# Nanobody substitutions against a pyridoxamine 5'-phosphate oxidase domain protein

The target is a bacterial pyridoxamine 5'-phosphate oxidase N-terminal domain-containing protein.

Target sequence: MKEVLNFLKANKVFFLATAENGIPHVRPFGFVMDCDGKLAFCTSIQKNVCKQLAANPNVEISCVDAQCNTLRIRGKAVFATSEETQRKALEAMPSLSNLYSVGDGKFEIFYLDEPKAVCSTMSGETQVLEV

Starting nanobody, numbered sequentially along the chain: EVQLVESGGGLVQPGGSLRLSCAASGFDFFVNGMSWVRQAPGKGLEWIGRIEYDGDTKYNPSLESLVTISRDNSKNTLYLQMNSLRAEDTATYYCARAFFDGDGIPGIDGLDVWGQGTTVTVSS

Structure prediction before any mutation:
Amino acid sequence: MKEVLNFLKANKVFFLATAENGIPHVRPFGFVMDCDGKLAFCTSIQKNVCKQLAANPNVEISCVDAQCNTLRIRGKAVFATSEETQRKALEAMPSLSNLYSVGDGKFEIFYLDEPKAVCSTMSGETQVLEV
Amino acid sequence: EVQLVESGGGLVQPGGSLRLSCAASGFDFFVNGMSWVRQAPGKGLEWIGRIEYDGDTKYNPSLESLVTISRDNSKNTLYLQMNSLRAEDTATYYCARAFFDGDGIPGIDGLDVWGQGTTVTVSS
């Protein structure tokens, strides 16, 4: 977990892919936290990514660091939105309070179930990481 | 520190044109979606439009014929070109950065960093 979380936080931006009727969609994400031992993220119920995850929870994340190491994470999104998880997210990144508040009806929290993480170097070496 | 600084505001005559600039610093500008928003005196915020990292734009339909948003990623600068200005376009104009938590949506939701604004006055 710590190694994956640190990789995502150090690079600040990572790309999260979803599927809609067999069609891939990908967009940048900038928030991640450790939520009770799970790799957790946030979004708005108003966004298409939220609808796509509700219909098909399969996710892949890609993140590249300055040395061109690539982290890939696969898992299934599970929504865990509650006042407690919303508070944890706002504590982890206080600037989210410019966008969201506890119980605002739009702030969604989800984590990855059954996560599998692999880090690859430019030379093709790979390492499975604990999530 | 993350900053957005608008410039280029001022007094312009009706029918005139004006180009506003927004200088960005403290973050990787080229990956962010960016928006322009305005606020006329005594009114609420009105979203003008958004430009994505790749140059794709979406506009408020009521303003689409009057404005053009562009970006120069090599200068970390966002632009708003306004043409055929009217008195009702008098407002404070803000640039804002989209937060990364999903695809962009129309409007002011999802904008996490705001500039101080630049004032445009359209008056004869």
């Amino acid at each position: 977990m710590k190694e994956v979380l640190n990789f995502l936080k150090a690079n600040k931006v990572f790309f999260l892919a979803t599927a809609e009727n067999g069609i891939p969609h990908v967009r940048p994400f900038g928030f991640v936290m450790d939520c009770d031992g799970k790799l957790a993220f946030c979004t708005s119920i108003q966004k298409n990514v939220c609808k796509q995850l509700a219909a098909n929870p399969n996710v892949e994340i890609s993140c590249v660091d300055a040395q061109c190491n690539t982290l890939r994470i696969r898992g299934k999104a599970v929504f865990a939105t509650s006042e407690e998880t919303q508070r944890k997210a706002l504590e982890a990144m206080p600037s989210l309070s410019n966008l969201y508040s506890v119980g605002d009806g739009k702030f969604e929290i989800f984590y990855l179930d059954e996560p599998k993480a692999v880090c690859s170097t430019m030379s093709g070496e790979t390492q499975v990481l604990e999530v | 520190e993350v900053q957005l600084v608008e410039s280029g505001g001022g007094l312009v005559q009706p029918g005139g044109s004006l180009r506003l600039s927004c200088a960005a610093s403290g973050f990787d500008f080229f990956v962010n979606g960016m928006s322009w928003v305005r606020q006329a005196p005594g009114k609420g915020l009105e979203w003008i439009g958004r430009i994505e990292y790749d140059g794709d734009t979406k506009y408020n339909p009521s303003l689409e014929s009057l404005v053009t948003i562009s970006r120069d990623n090599s200068k970390n600068t966002l632009y708003l070109q306004m043409n055929s200005l009217r008195a009702e376009d008098t407002a404070t104009y803000y640039c804002a950065r989209a937060f990364f938590d999903g695809d962009g949506i129309p409007g002011i939701d999802g904008l996490d960093v705001w500039g101080q604004g630049t004032t445009v006055t359209v008056s004869s």

All structures and outcomes here are computed predictions, and none is a measurement.

## Design 1: aspartate 103 to serine, aspartate 112 to asparagine

In the binder's CDR3 loop, Asp103 forms a salt bridge with target Arg27, and Asp112 rests against target Leu99. The double substitution is predicted to be deleterious, so the starting design remains the incumbent. The model cannot place the variant reliably. Losing the charge opposite Arg27 is a plausible cause, but the two substitutions are not separated.

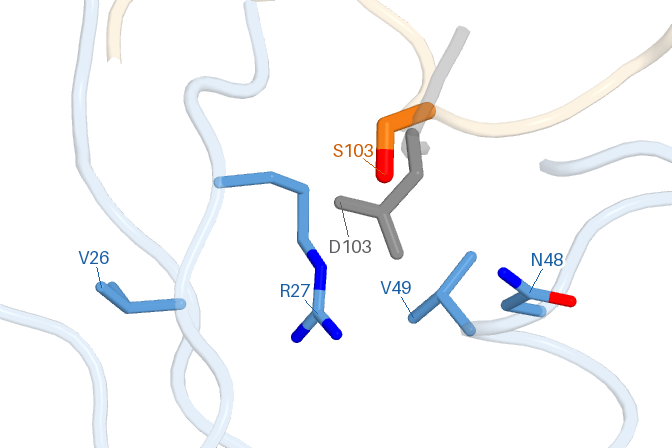
Aspartate 103 to serine near target Arg27, with the old side chain gray, the new one orange and target residues blue. Here and below, any dashes link polar atoms that lie close in one sampled model; some don't hold up in repeat predictions, and the text doesn't count them.

## Design 2: glycine 110 to aspartate

Gly110 in CDR3 only grazes target Leu99. Predicted affinity is higher with aspartate, and this design becomes the incumbent. Asp110 lies against target Lys47 and forms a salt bridge with it, which apparently outweighs the loss of the bridge between binder Asp109 and target Lys106.

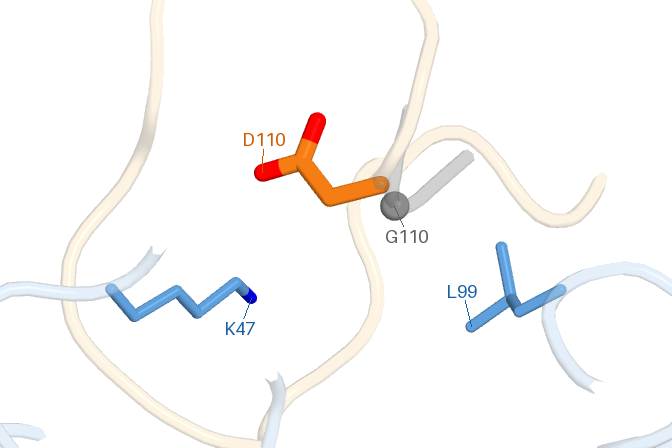
Glycine 110 to aspartate, with target Lys47 and Leu99.

## Design 3: aspartate 28 to proline, aspartate 103 to glutamate

Asp28 in CDR1 has no consistent partner, while Asp103 pairs with target Arg27. Together the substitutions are expected to enhance affinity greatly, and both are carried forward.

The new proline meets target Val13, and Glu103 preserves the salt bridge. Binder Gly102 gains a backbone hydrogen bond to target Lys47, while binder Asp101 loses contact with target Cys42. The benefit could come from the added nonpolar contact, glutamate's longer reach, or both.

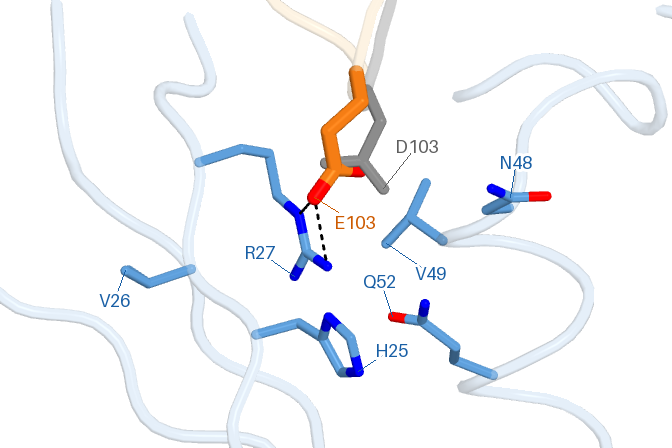
Aspartate 103 to glutamate, with target residues including Arg27, Asn48 and Val49.

## Design 4: phenylalanine 100 to leucine

Phe100 in CDR3 covers target Val13, Pro28, Phe29 and Gly30, and shares a backbone hydrogen bond with that glycine. The predicted effect is positive, making this the incumbent. Leu100 keeps the bond and all the packing except against Gly30, and Tyr53 in CDR2 now reaches target Pro28. A smaller hydrophobic side chain may let the neighboring loop settle closer.

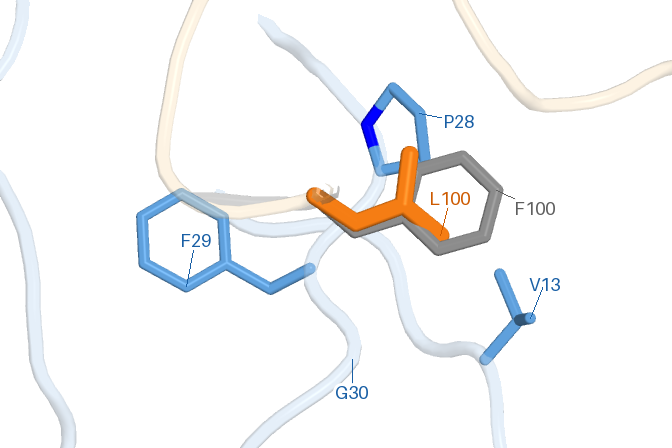
Phenylalanine 100 to leucine, with target Val13, Pro28, Phe29 and Gly30.

## Design 5: glycine 102 to methionine

The backbone of Gly102 in CDR3 hydrogen-bonds to target Lys47. By the model, the methionine variant is far less likely to bind, and it is dropped. No dependable binding arrangement emerges. The loop may need glycine's backbone freedom here, or may lack room for a long side chain.

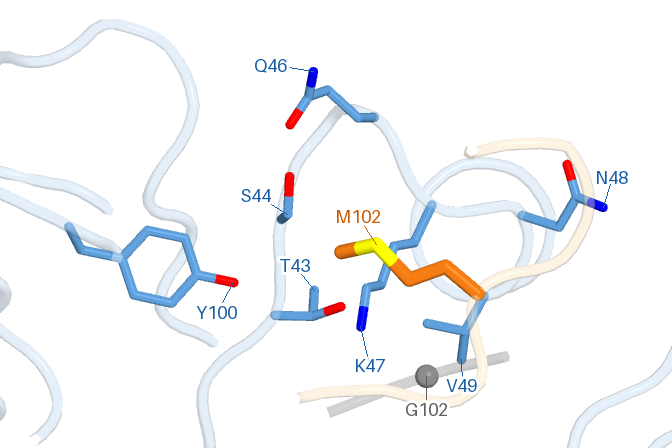
Glycine 102 to methionine, overlaid on the incumbent's pose near target Thr43, Ser44 and Lys47.

## Design 6: aspartate 109 to glutamate

In the incumbent, CDR3 residue Asp109 hydrogen-bonds to target Gln46. Lengthening it is predicted to be neutral, so aspartate stays. Glu109 holds the same bond and adds a salt bridge with target Lys106. Such a bridge may earn little if water already solvates both charges well.

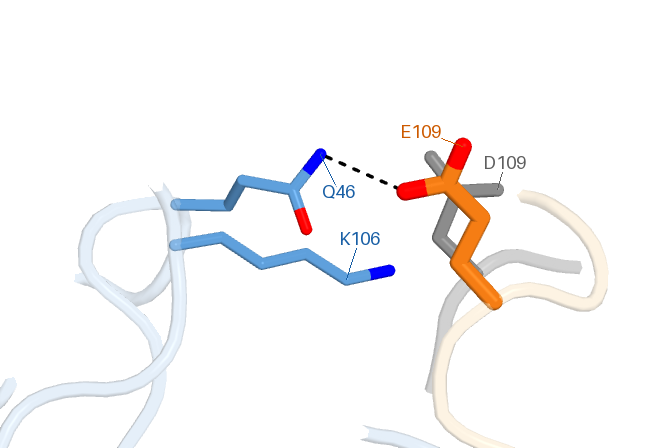
Aspartate 109 to glutamate, with target Gln46 and Lys106.

## Design 7: glycine 104 to aspartate

Gly104 in CDR3 makes no lasting contact with the target. Predicted affinity is essentially unchanged, and the incumbent stands. Asp104 finds no partner either. Binder Phe99 gains a backbone hydrogen bond to target Lys47 as Gly102 loses its own, and binder Glu103 stops packing against target Arg27. These shifts may roughly cancel.

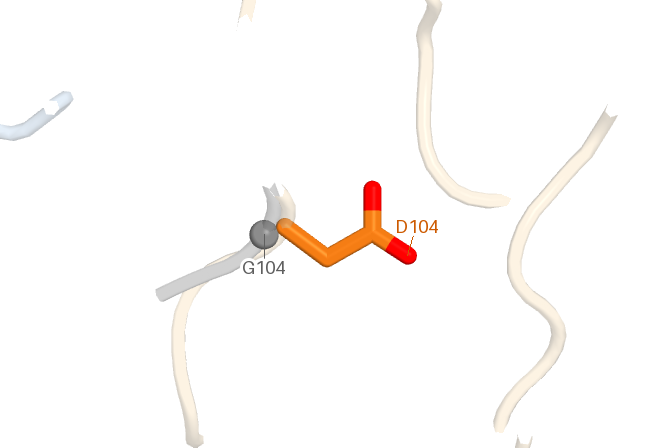
Glycine 104 to aspartate, with no target residue near enough to draw.

## Design 8: aspartate 112 to phenylalanine

Binder Asp112 sits beside a target helix, touching Leu99 and making a backbone hydrogen bond to Asn98. Phenylalanine is expected to reduce affinity sharply and is not kept. The modelled complex is too uncertain to read contacts from, but a bulky ring may be hard to fit against this helix.

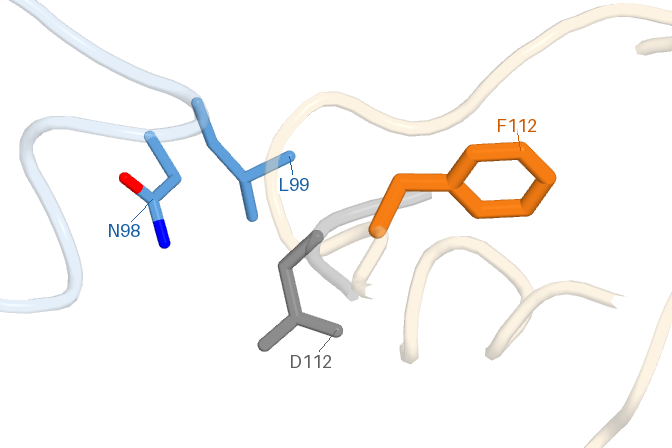
Aspartate 112 to phenylalanine, overlaid on the incumbent's pose beside target Asn98 and Leu99.

## Design 9: aspartate 101 to histidine

Asp101 in CDR3 nestles against target Thr43 and Lys47, with a backbone hydrogen bond to the first and a salt bridge to the second. It also hydrogen-bonds to target Tyr100. The model finds the variant about as likely to bind as the incumbent, which stays.

His101 gives up the salt bridge but keeps both hydrogen bonds and adds packing against target Cys42 and Tyr100. Elsewhere, binder Glu103 gains a backbone hydrogen bond to target Lys47, while binder Tyr53 and Asp110 lose packing. The negative charge at 101 seems replaceable when other contacts compensate.

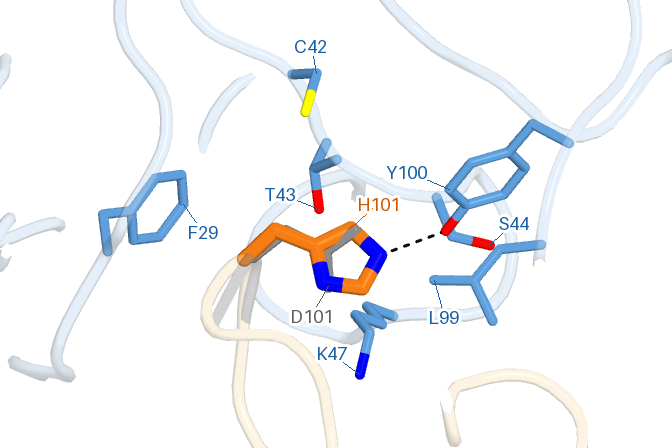
Aspartate 101 to histidine, with target residues including Cys42, Thr43, Lys47 and Tyr100.

## Design 10: aspartate 101 to tryptophan

Binder Asp101 again starts out linked to target Thr43, Lys47 and Tyr100. The predicted effect is strongly negative, and aspartate is retained. Trp101 touches those three residues plus target Cys42 and Leu96, yet makes neither hydrogen bond nor the salt bridge. Binder Leu100, Asp110 and Asp112 each lose packing, suggesting that the large ring also disturbs the surrounding loop.

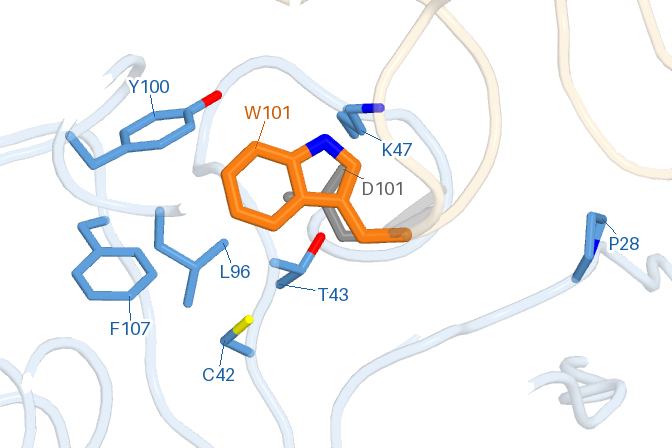
Aspartate 101 to tryptophan, with target residues including Cys42, Thr43, Lys47, Leu96 and Tyr100.

## Design 11: aspartate 112 to threonine

Binder Asp112 contacts Asn98 and Leu99 on the target helix. Threonine is expected to leave affinity about the same and is not adopted. Thr112 still touches Leu99 but lacks the backbone bond to Asn98. Binder Tyr53 gains contact with target Phe15 and a hydrogen bond to the backbone of target Val26, while binder Asp109 and Asp110 each lose a contact. Modest size may matter more than charge at 112.

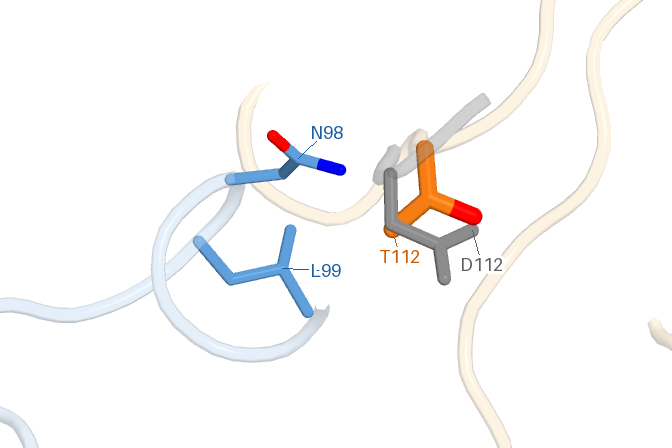
Aspartate 112 to threonine, with target Asn98 and Leu99.

## Design 12: leucine 100 to proline

Binder Leu100 lies on target Val13, Pro28 and Phe29 and bonds to the backbone of target Gly30. The substitution is predicted to be neutral, so leucine remains. Pro100 loses Val13 but keeps the hydrogen bond, presumably through its carbonyl, since proline has no amide hydrogen. New contacts from binder Tyr53 to target Phe15 and from binder Phe99 to target Gly30 may offset the loss.

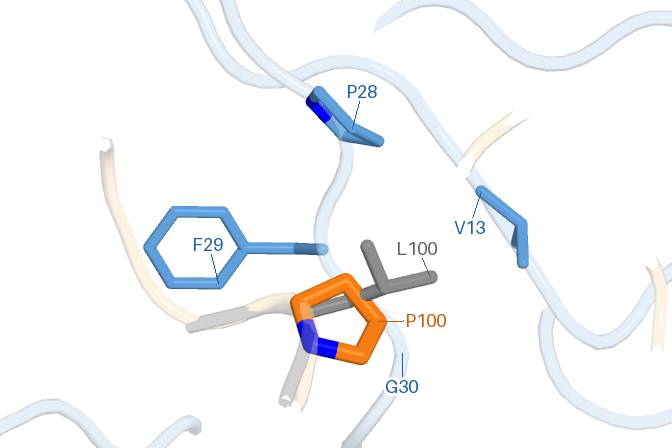
Leucine 100 to proline, with target Val13, Pro28, Phe29 and Gly30.

## Design 13: aspartate 101 to phenylalanine

Binder Asp101 makes polar contacts with target Thr43, Lys47 and Tyr100. With phenylalanine, predicted affinity is much lower, and the incumbent holds. Phe101 presses against target Cys42, Lys47 and Tyr100 without the salt bridge or either hydrogen bond. Histidine keeps those hydrogen bonds and tryptophan does not, so their loss is a likely cause.

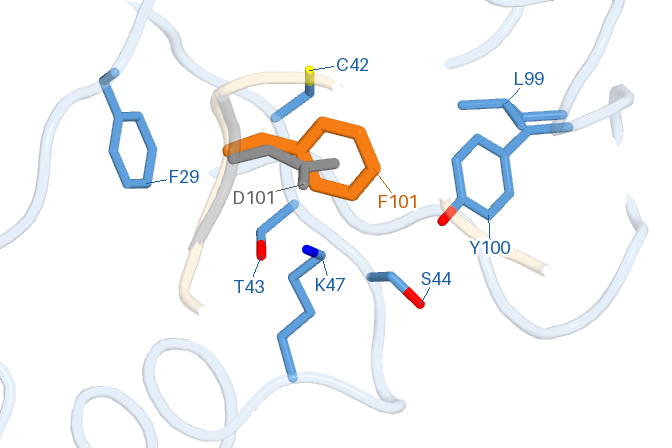
Aspartate 101 to phenylalanine, with target residues including Cys42, Thr43, Lys47 and Tyr100.

## Design 14: leucine 100 to tyrosine

Binder Leu100 occupies the nonpolar patch formed by target Val13, Pro28 and Phe29. Tyrosine is predicted to be deleterious and is set aside. It keeps these contacts and the backbone bond and also covers target Gly30, but binder Asp110 loses its packing against target Lys47. As with phenylalanine, an aromatic ring may be bulkier than suits this site.

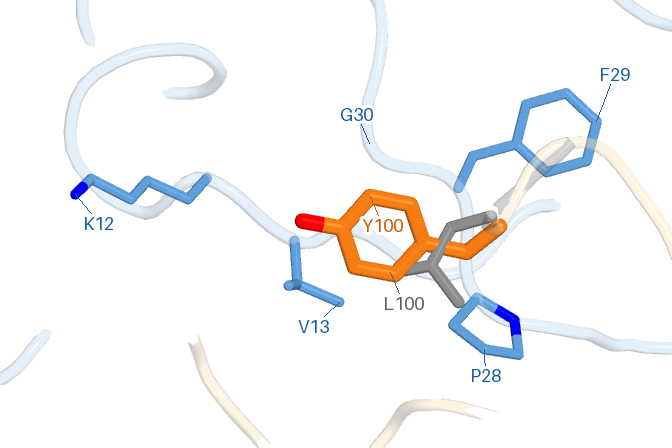
Leucine 100 to tyrosine, with target Lys12, Val13, Pro28, Phe29 and Gly30.

## Design 15: valine 31 to alanine

Val31 in CDR1 touches target Val13 and Pro28. Trimming it is predicted to be beneficial, and the variant becomes the incumbent. Ala31 keeps both contacts. Binder Pro28 now lies against target Lys12 and Val13, and binder Phe30 also reaches Val13, although binder Leu100 loses it. The shorter side chain probably lets CDR1 approach this target loop more closely.

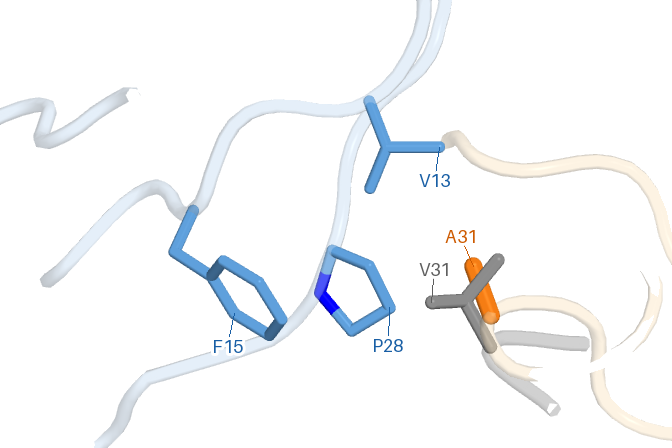
Valine 31 to alanine, with target Val13, Phe15 and Pro28.

## The final design and what the target favors

Design 15 is the best overall, with predicted affinity far above that of the start. It carries aspartate 28 to proline, valine 31 to alanine, phenylalanine 100 to leucine, aspartate 103 to glutamate and glycine 110 to aspartate.

Final sequence: EVQLVESGGGLVQPGGSLRLSCAASGFPFFANGMSWVRQAPGKGLEWIGRIEYDGDTKYNPSLESLVTISRDNSKNTLYLQMNSLRAEDTATYYCARAFLDGEGIPGIDDLDVWGQGTTVTVSS

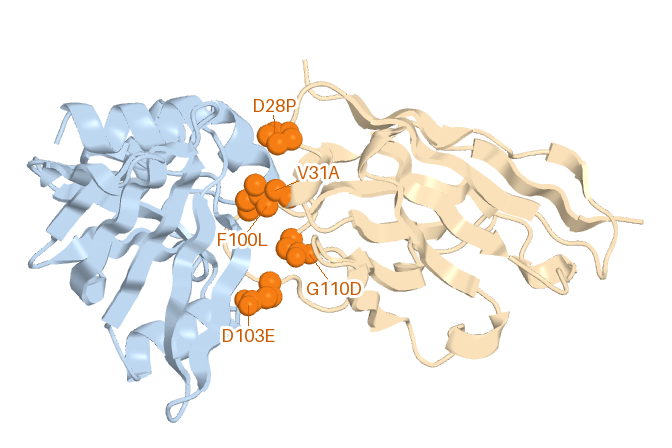
The final complex, with the target pale blue, the binder pale orange and side chains that differ from the start as orange spheres.

The predictions favor an interface carried mainly by CDR3. On its nonpolar side, binder Phe99 sits against target Phe31, Met93, Leu96 and Leu99, though no alternative is tested there. Binder position 100 does best with leucine or proline, its backbone bonded to target Gly30. In CDR1, a small alanine at 31 suits the surface around target Val13, alongside binder Pro28 and Phe30.

On the polar side, the model favors acidic binder residues at 103 and 110, facing target Arg27 and Lys47. Binder position 101 calls for a residue such as aspartate or histidine that preserves the hydrogen bonds to target Thr43 and Tyr100. Glycine suits 102, and a compact aspartate or threonine suits 112.

The predictions argue against aromatic rings at binder position 100, phenylalanine or tryptophan at 101, methionine at 102 and phenylalanine at 112.